# Designing a minibinder for a phage tail assembly protein

The starting design is a 69-residue minibinder that lays two helices against a phage tail assembly protein from Negativicutes.

Target: MIIKIKHPLRIQDKEVTELTIDFDKLTGNDFIMAEQEVRAMGDTTPTVFLSMKFQAALAARCLGVPVDDILALPGNDFRSLIVPMTNFLLN

Starting design: SIKLPTPRARRGAIELIKELLRAAETNTRSARGYAEAAEPDPDNAEFYALRAEAILRLVRRLIEGLRNS

Here is the predicted structure of the unmutated complex.
């Protein structure tokens, strides 16, 4: 899945405006680690996959970037990433 | 479709439905707030509406699972 953003994100020393999310690369460990990270940030959402922080953390693991880089995206770019993450997790 | 073969699975689905409906209500309220603001924010209004829609689709699948059990 390819997500286009307006403000470039730095991935592996490149600034990119096309984010490639490959859900098939995610393992159960990625989900466990994303949940642990989000809980450590103080998120108490009972159903963790509804958490925007969890959705951002999982996207960060797909892209190989820190979650803080996703959370720092401008609002329009953040929303463009979070909508498909929500649809993936709830579908 | 979601399969709920045991009484435990069915009870779990009911509790999840309750939580999902509360989450959908929160997102719908946010969407309304951004649409009705003195300076409306249609991008945020749509964002929260889309989240509520995704949540309600899952609720519908869970309800169908309950019907089929």
């Amino acid at each position: 899945m390819i997500i286009k953003i307006k403000h470039p994100l730095r991935i592996q020393d490149k600034e990119v405006t096309e984010l490639t999310i490959d859900f098939d690369k995610l393992t159960g460990n990625d989900f466990i680690m994303a949940e642990q990270e989000v809980r450590a940030m103080g998120d108490t959402t009972p159903t963790v996959f509804l958490s925007m922080k969890f959705q951002a953390a999982l996207a960060a693991r797909c892209l190989g970037v820190p979650v803080d880089d996703i959370l720092a995206l401008p609002g329009n770019d953040f929303r463009s990433l979070i909508v498909p993450m929500t649809n993936f997790l709830l579908n | 479709s979601i399969k709920l073969p045991t009484p435990r699975a069915r009870r779990g689905a009911i509790e999840l439905i309750k939580e999902l409906l509360r989450a959908a209500e929160t997102n719908t309220r946010s969407a309304r707030g951004y649409a009705e603001a003195a300076e409306p924010d249609p991008d945020n209004a749509e964002f929260y509406a889309l989240r509520a829609e995704a949540i309600l689709r899952l609720v519908r699948r869970l309800i169908e699972g309950l019907r089929n059990s």

On the binder's first helix, E19 meets target loop residues P46 and T47, and L20 rests on target L50. On the second, F47 nestles among target M52, R79, I82 and V83, while R51 hydrogen-bonds to target Q55, T86 and the L50 backbone.

All structures and binding outcomes here come from computation, not experiment. Each candidate mutates the current lead, initially the starting design; residues not marked as the target's are the binder's.

## The second helix and its neighbors

If D43Q and A54Y were adopted, would they be worth keeping for binding?

Prediction: Not especially; binding barely changes, so the starting design stays. Q43 hydrogen-bonds to target R79. Where alanine hardly reached, Y54 covers target V83, T86 and N87, and its backbone bonds to target N91. I55 gains target L90, but Y48 loses target M52, perhaps offsetting the gains.

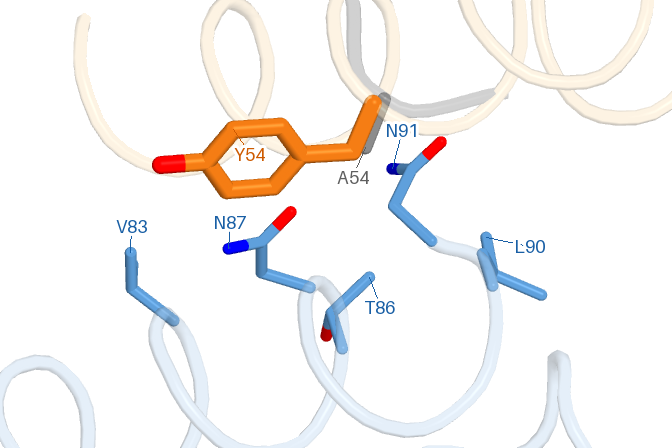
A54Y beside target V83, T86, N87, L90 and N91, with the old side chain gray, the new one orange and target residues blue. The close-ups each come from a single predicted structure, whose polar contacts are dashed; the discussion ignores those that don't recur across predictions.

Does the Y48F and A54Q candidate outperform the current lead?

Prediction: Yes, it binds better and becomes the current lead. F48 keeps tyrosine's contact with target M52 while shedding the hydroxyl, which may suit that nonpolar neighbor. Q54 reaches farther than alanine, lying against target T86 and hydrogen-bonding to the target V83 backbone. Either mutation could be responsible.

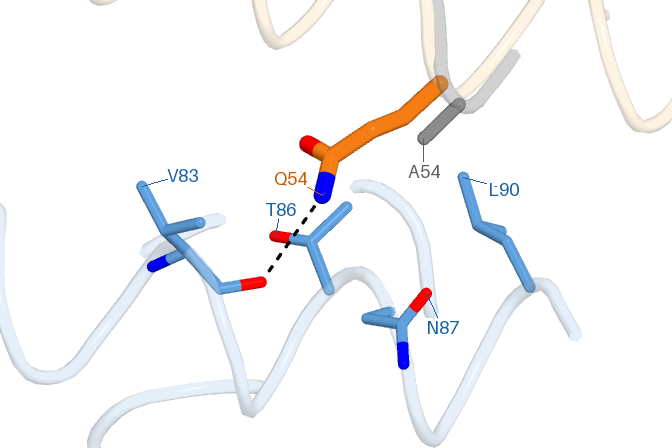
A54Q beside target V83, T86, N87 and L90.

Do F48E and L58I hurt binding?

Prediction: Yes, severely, and no reliable pose emerges. F48 lay against target M52, an unpromising partner for a charged glutamate. L58 only grazed target F49 and L90, though isoleucine's branching near the backbone may suit the helix less.

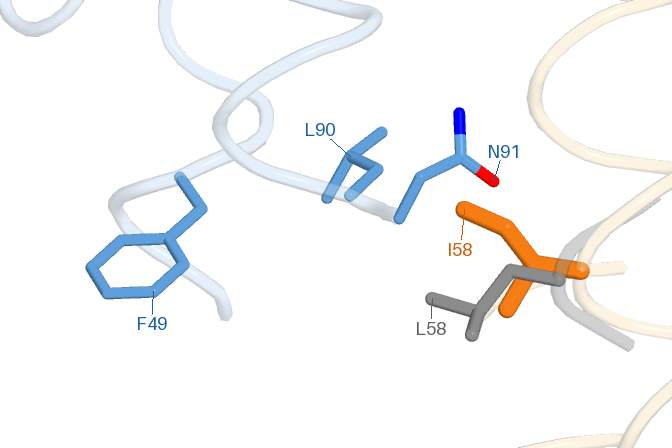
L58I near target F49, L90 and N91.

Suppose F47Y and L50N were present. Would this be a poorer binder?

Prediction: Yes, a much poorer one, with no dependable placement. F47 sat among target M52, R79, I82 and V83, and binder L50 covered target V83. Both mutations bring polar groups to a largely greasy patch, where they may lack hydrogen-bond partners.

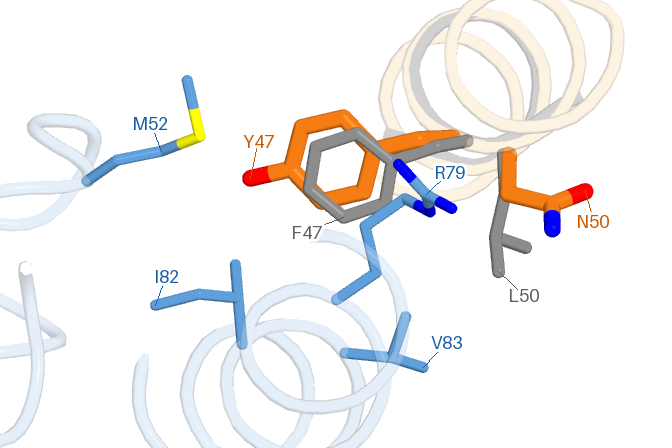
F47Y and L50N, laid onto the earlier pose, with target M52, R79, I82 and V83.

Is the E19I and R51L candidate expected to bind more strongly?

Prediction: No, far more weakly. L51 touches target T86 but cannot make arginine's hydrogen bonds, a likely cost. Both it and F48 lose target M52, and new Q54 contacts with target N87 and N91 do not compensate. I19, like the glutamate here, only skims the target loop.

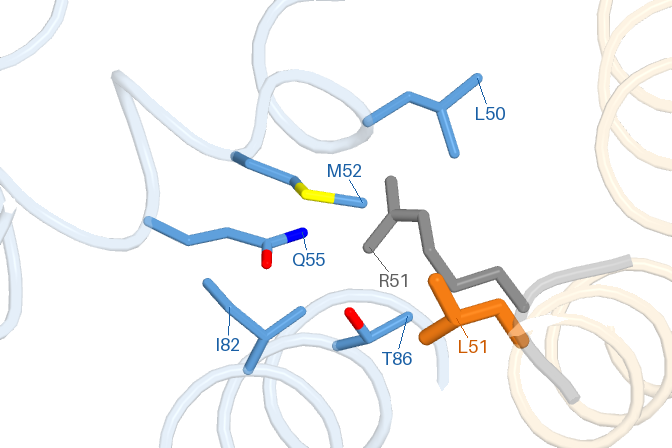
R51L with target L50, M52, Q55, I82 and T86.

Would D43A and R61G be worth keeping for binding?

Prediction: No, binding declines sharply. Position 43 remains at the fringe of target R79 but loses its complementary charge. G61 gives up arginine's hydrogen bond to the target L90 backbone, and glycine may also loosen the helix.

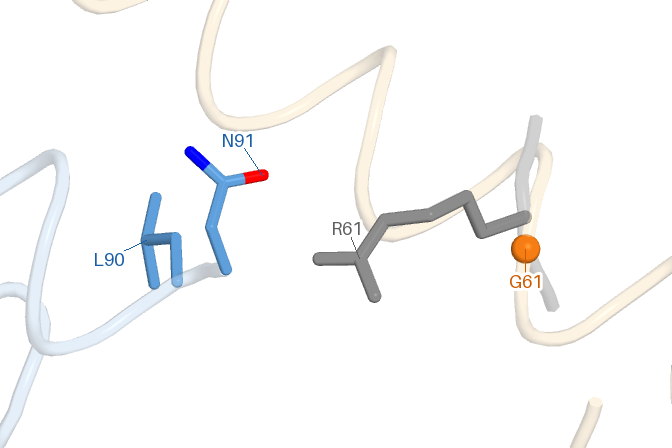
R61G near target L90 and N91.

Does the F47Y and R61M candidate outperform the current lead?

Prediction: No, it falls far short, and its pose is uncertain. Tyrosine again adds a hydroxyl where F47 met target M52, I82 and V83, while methionine cannot replace arginine's bond to the target L90 backbone. Either could explain the loss.

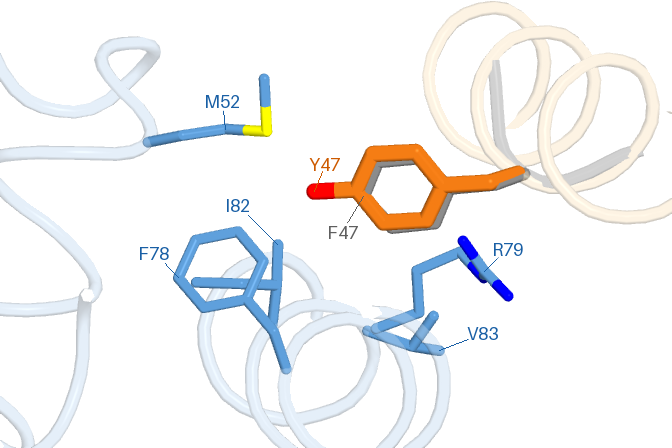
F47Y, laid onto the earlier pose, with target M52, F78, R79, I82 and V83.

Do L16H and F47I hurt binding?

Prediction: Yes, badly, leaving no trustworthy pose. L16 only brushed target T47 and F49. Isoleucine keeps position 47 nonpolar but may not fill the space between target M52 and V83 as a flat ring does.

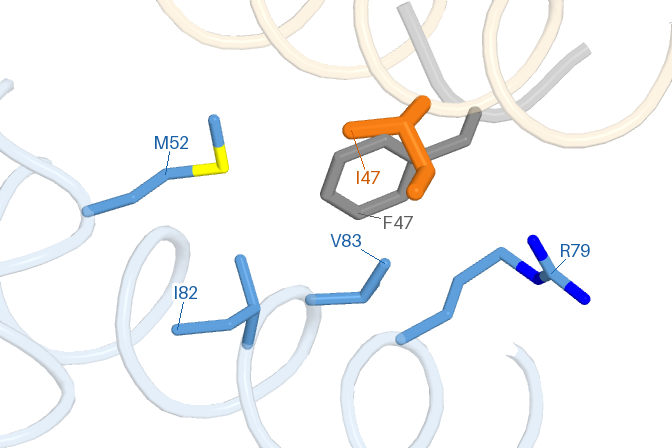
F47I among target M52, R79, I82 and V83.

## The edges and center of the interface

With E19H and L58Q, would this be a poorer binder?

Prediction: Yes, much poorer. H19 skims target P46 and T47 as glutamate did, and Q58 actually sits more closely against target L90 than leucine. These contacts do not explain the decline.

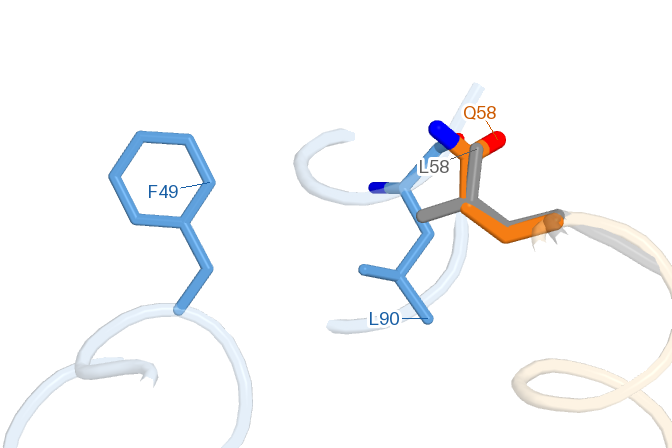
L58Q near target F49 and L90.

Is the P42E and Q54M candidate expected to bind more strongly?

Prediction: Yes, it appears stronger and becomes the current lead. M54 trades glutamine's bond to the target V83 backbone for packing across target T86 and N87, which may suit a flexible, nonpolar side chain. Neither P42 nor E42 holds a steady target contact, but replacing proline could help indirectly through the helix.

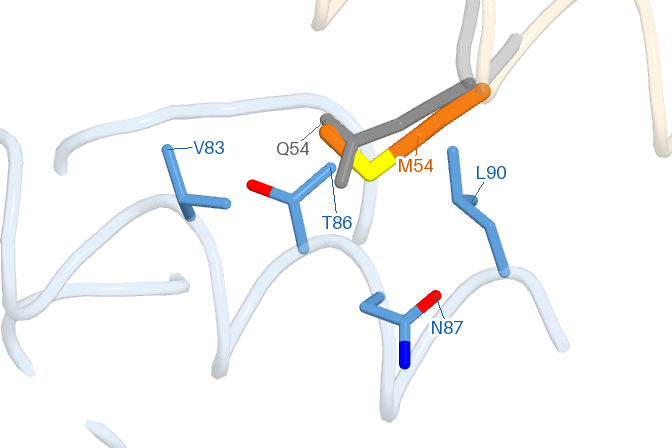
Q54M beside target V83, T86, N87 and L90.

If E19W and F47L were adopted, would they be worth keeping?

Prediction: No, binding drops steeply and the pose becomes unreliable. Bulky tryptophan replaces a glutamate resting on target P46, while leucine removes the ring from beside target M52, R79, I82 and V83. Crowding at one site or underfilling at the other is plausible.

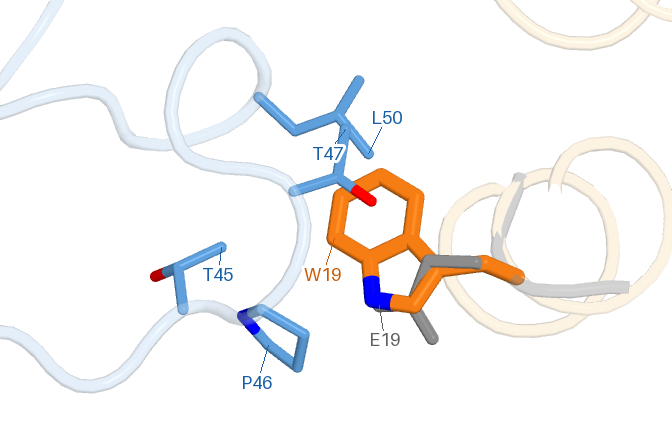
E19W, laid onto the earlier pose, with target T45, P46, T47 and L50.

Does the F47L and R51K candidate outperform the current lead?

Prediction: No, it does far worse, with no convincing pose. Besides the loss of the F47 ring, lysine keeps the charge but lacks the branched tip with which arginine probably spans target Q55, T86 and the L50 backbone.

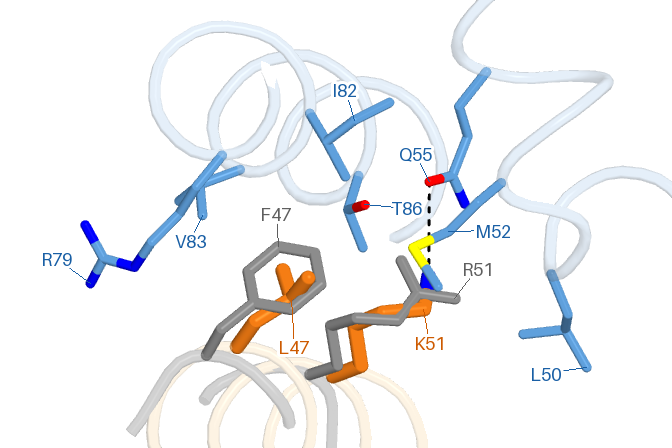
R51K and F47L with target L50, M52, Q55, R79, I82, V83 and T86.

## The target loop and the flanking helices

Do E19W and L20F hurt binding?

Prediction: Yes, greatly. Yet W19 extends beyond target P46 to T45, T47 and L50, and F20 adds target T47 while retaining target L50. The broader contact leaves the loss unexplained.

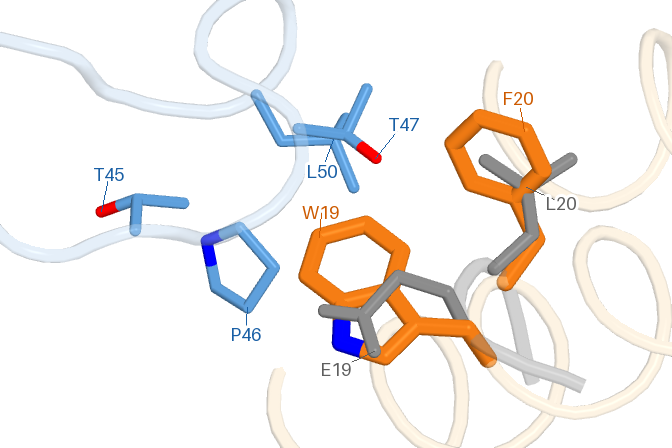
E19W and L20F against target T45, P46, T47 and L50.

Suppose E19L and F48L were present. Would this be a poorer binder?

Prediction: Yes, far poorer. L19 only grazes target P46, where glutamate packed, and L48 scarcely reaches target M52, which the ring covered. Looser packing at either site may be the cause.

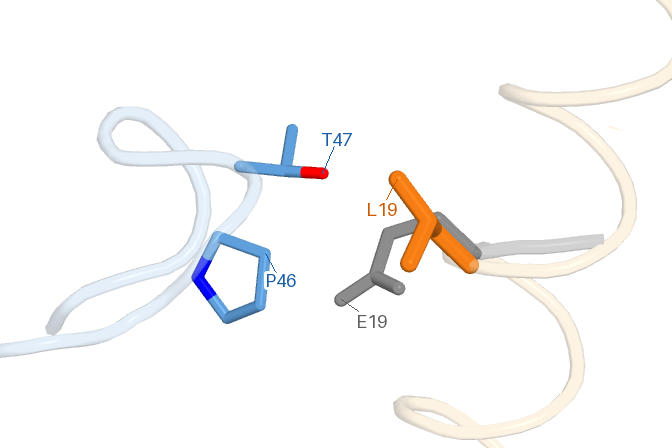
E19L near target P46 and T47.

Is the L16T and D43E candidate expected to bind more strongly?

Prediction: No, much more weakly. E43 preserves the salt bridge that D43 makes with target R79 in the current lead. T16 loses only a faint touch on target T47, where E19 gains packing and a backbone hydrogen bond. The contacts offer no clear cause.

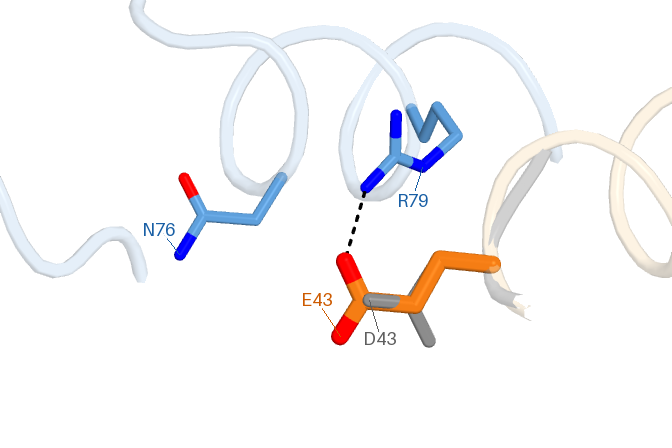
D43E near target N76 and R79.

Would E19G and R51E be worth keeping for binding?

Prediction: No, binding falls heavily and no reliable pose remains. Glycine removes the side chain that rested on target P46. Glutamate reverses the charge at position 51 and cannot donate a hydrogen bond to the target L50 backbone as arginine did.

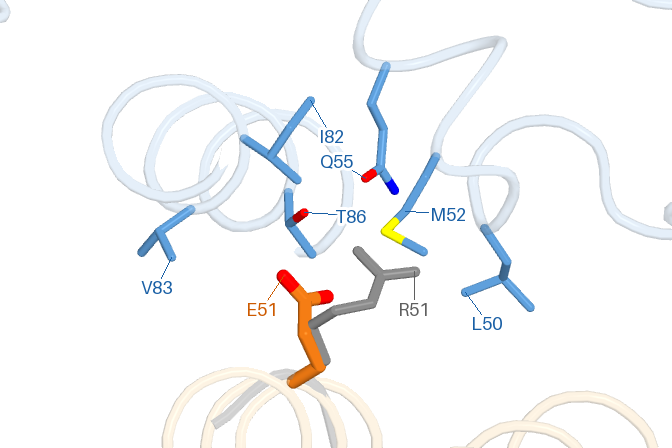
R51E, laid onto the earlier pose, with target L50, M52, Q55, I82, V83 and T86.

Does the L58A and R61A candidate outperform the current lead?

Prediction: No, it trails far behind. A58 settles against target L90, which leucine only brushed, but A61 loses arginine's bond to the target L90 backbone and its packing on target N91. That lost anchor seems the likelier cause.

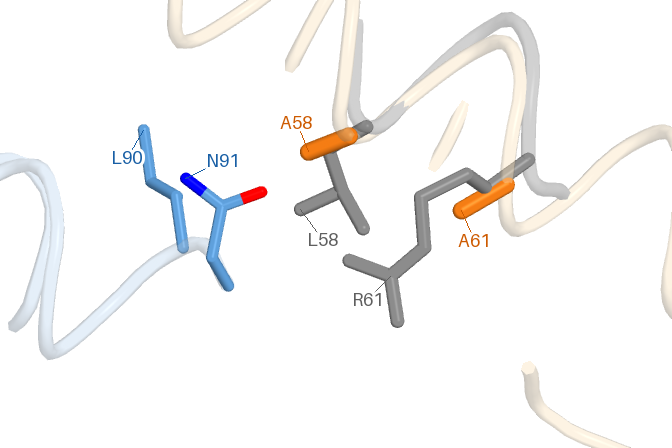
L58A and R61A near target L90 and N91.

Do E19L and M54W hurt binding?

Prediction: Yes, severely, with no dependable pose. Tryptophan may be too large where M54 lay across target T86 and N87, although tyrosine was accommodated earlier. E19L, which weakened contact with target P46 in another poor candidate, could also be responsible.

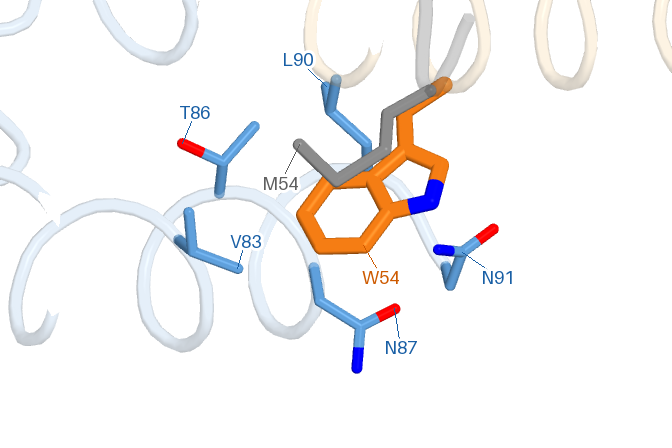
M54W beside target V83, T86, N87, L90 and N91.

## What this target wants

The best design carries P42E, Y48F and A54M, the last reached by way of glutamine. It is predicted to bind far better than the start, with a confidently modelled interface.

Final design: SIKLPTPRARRGAIELIKELLRAAETNTRSARGYAEAAEPDEDNAEFFALRAEMILRLVRRLIEGLRNS

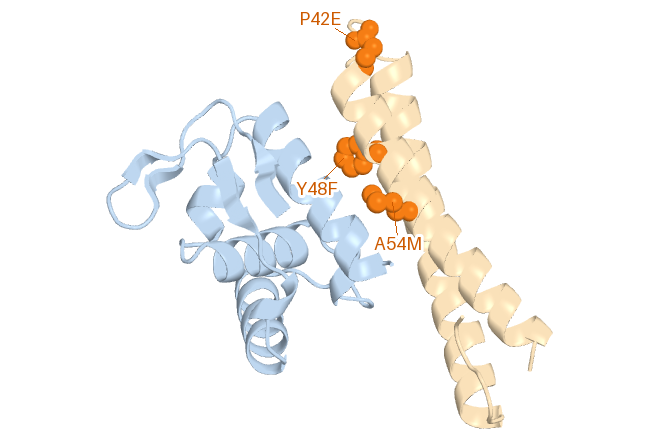
The final complex, with the target pale blue, the binder pale orange and side chains differing from the start shown as orange spheres.

Because mutations came in pairs, individual preferences are inferences. The predictions favor a nonpolar center: F47 among target M52, R79, I82 and V83, F48 on target M52, binder L50 on target V83, and L20 and I55 on target L50. Position 54 appears to suit a long, flexible side chain, with methionine lying across target T86 and N87.

They also favor polar anchors: R51 bonding to target Q55, T86 and the L50 backbone, R61 to the target L90 backbone, and D43 and N44 to target R79. E19 rests on target P46, and every candidate replacing it fares far worse.

On this evidence, avoid replacing either arginine, altering F47 even conservatively, removing the ring at position 48, or adding bulk against the target loop. More contact alone does not ensure better predicted binding.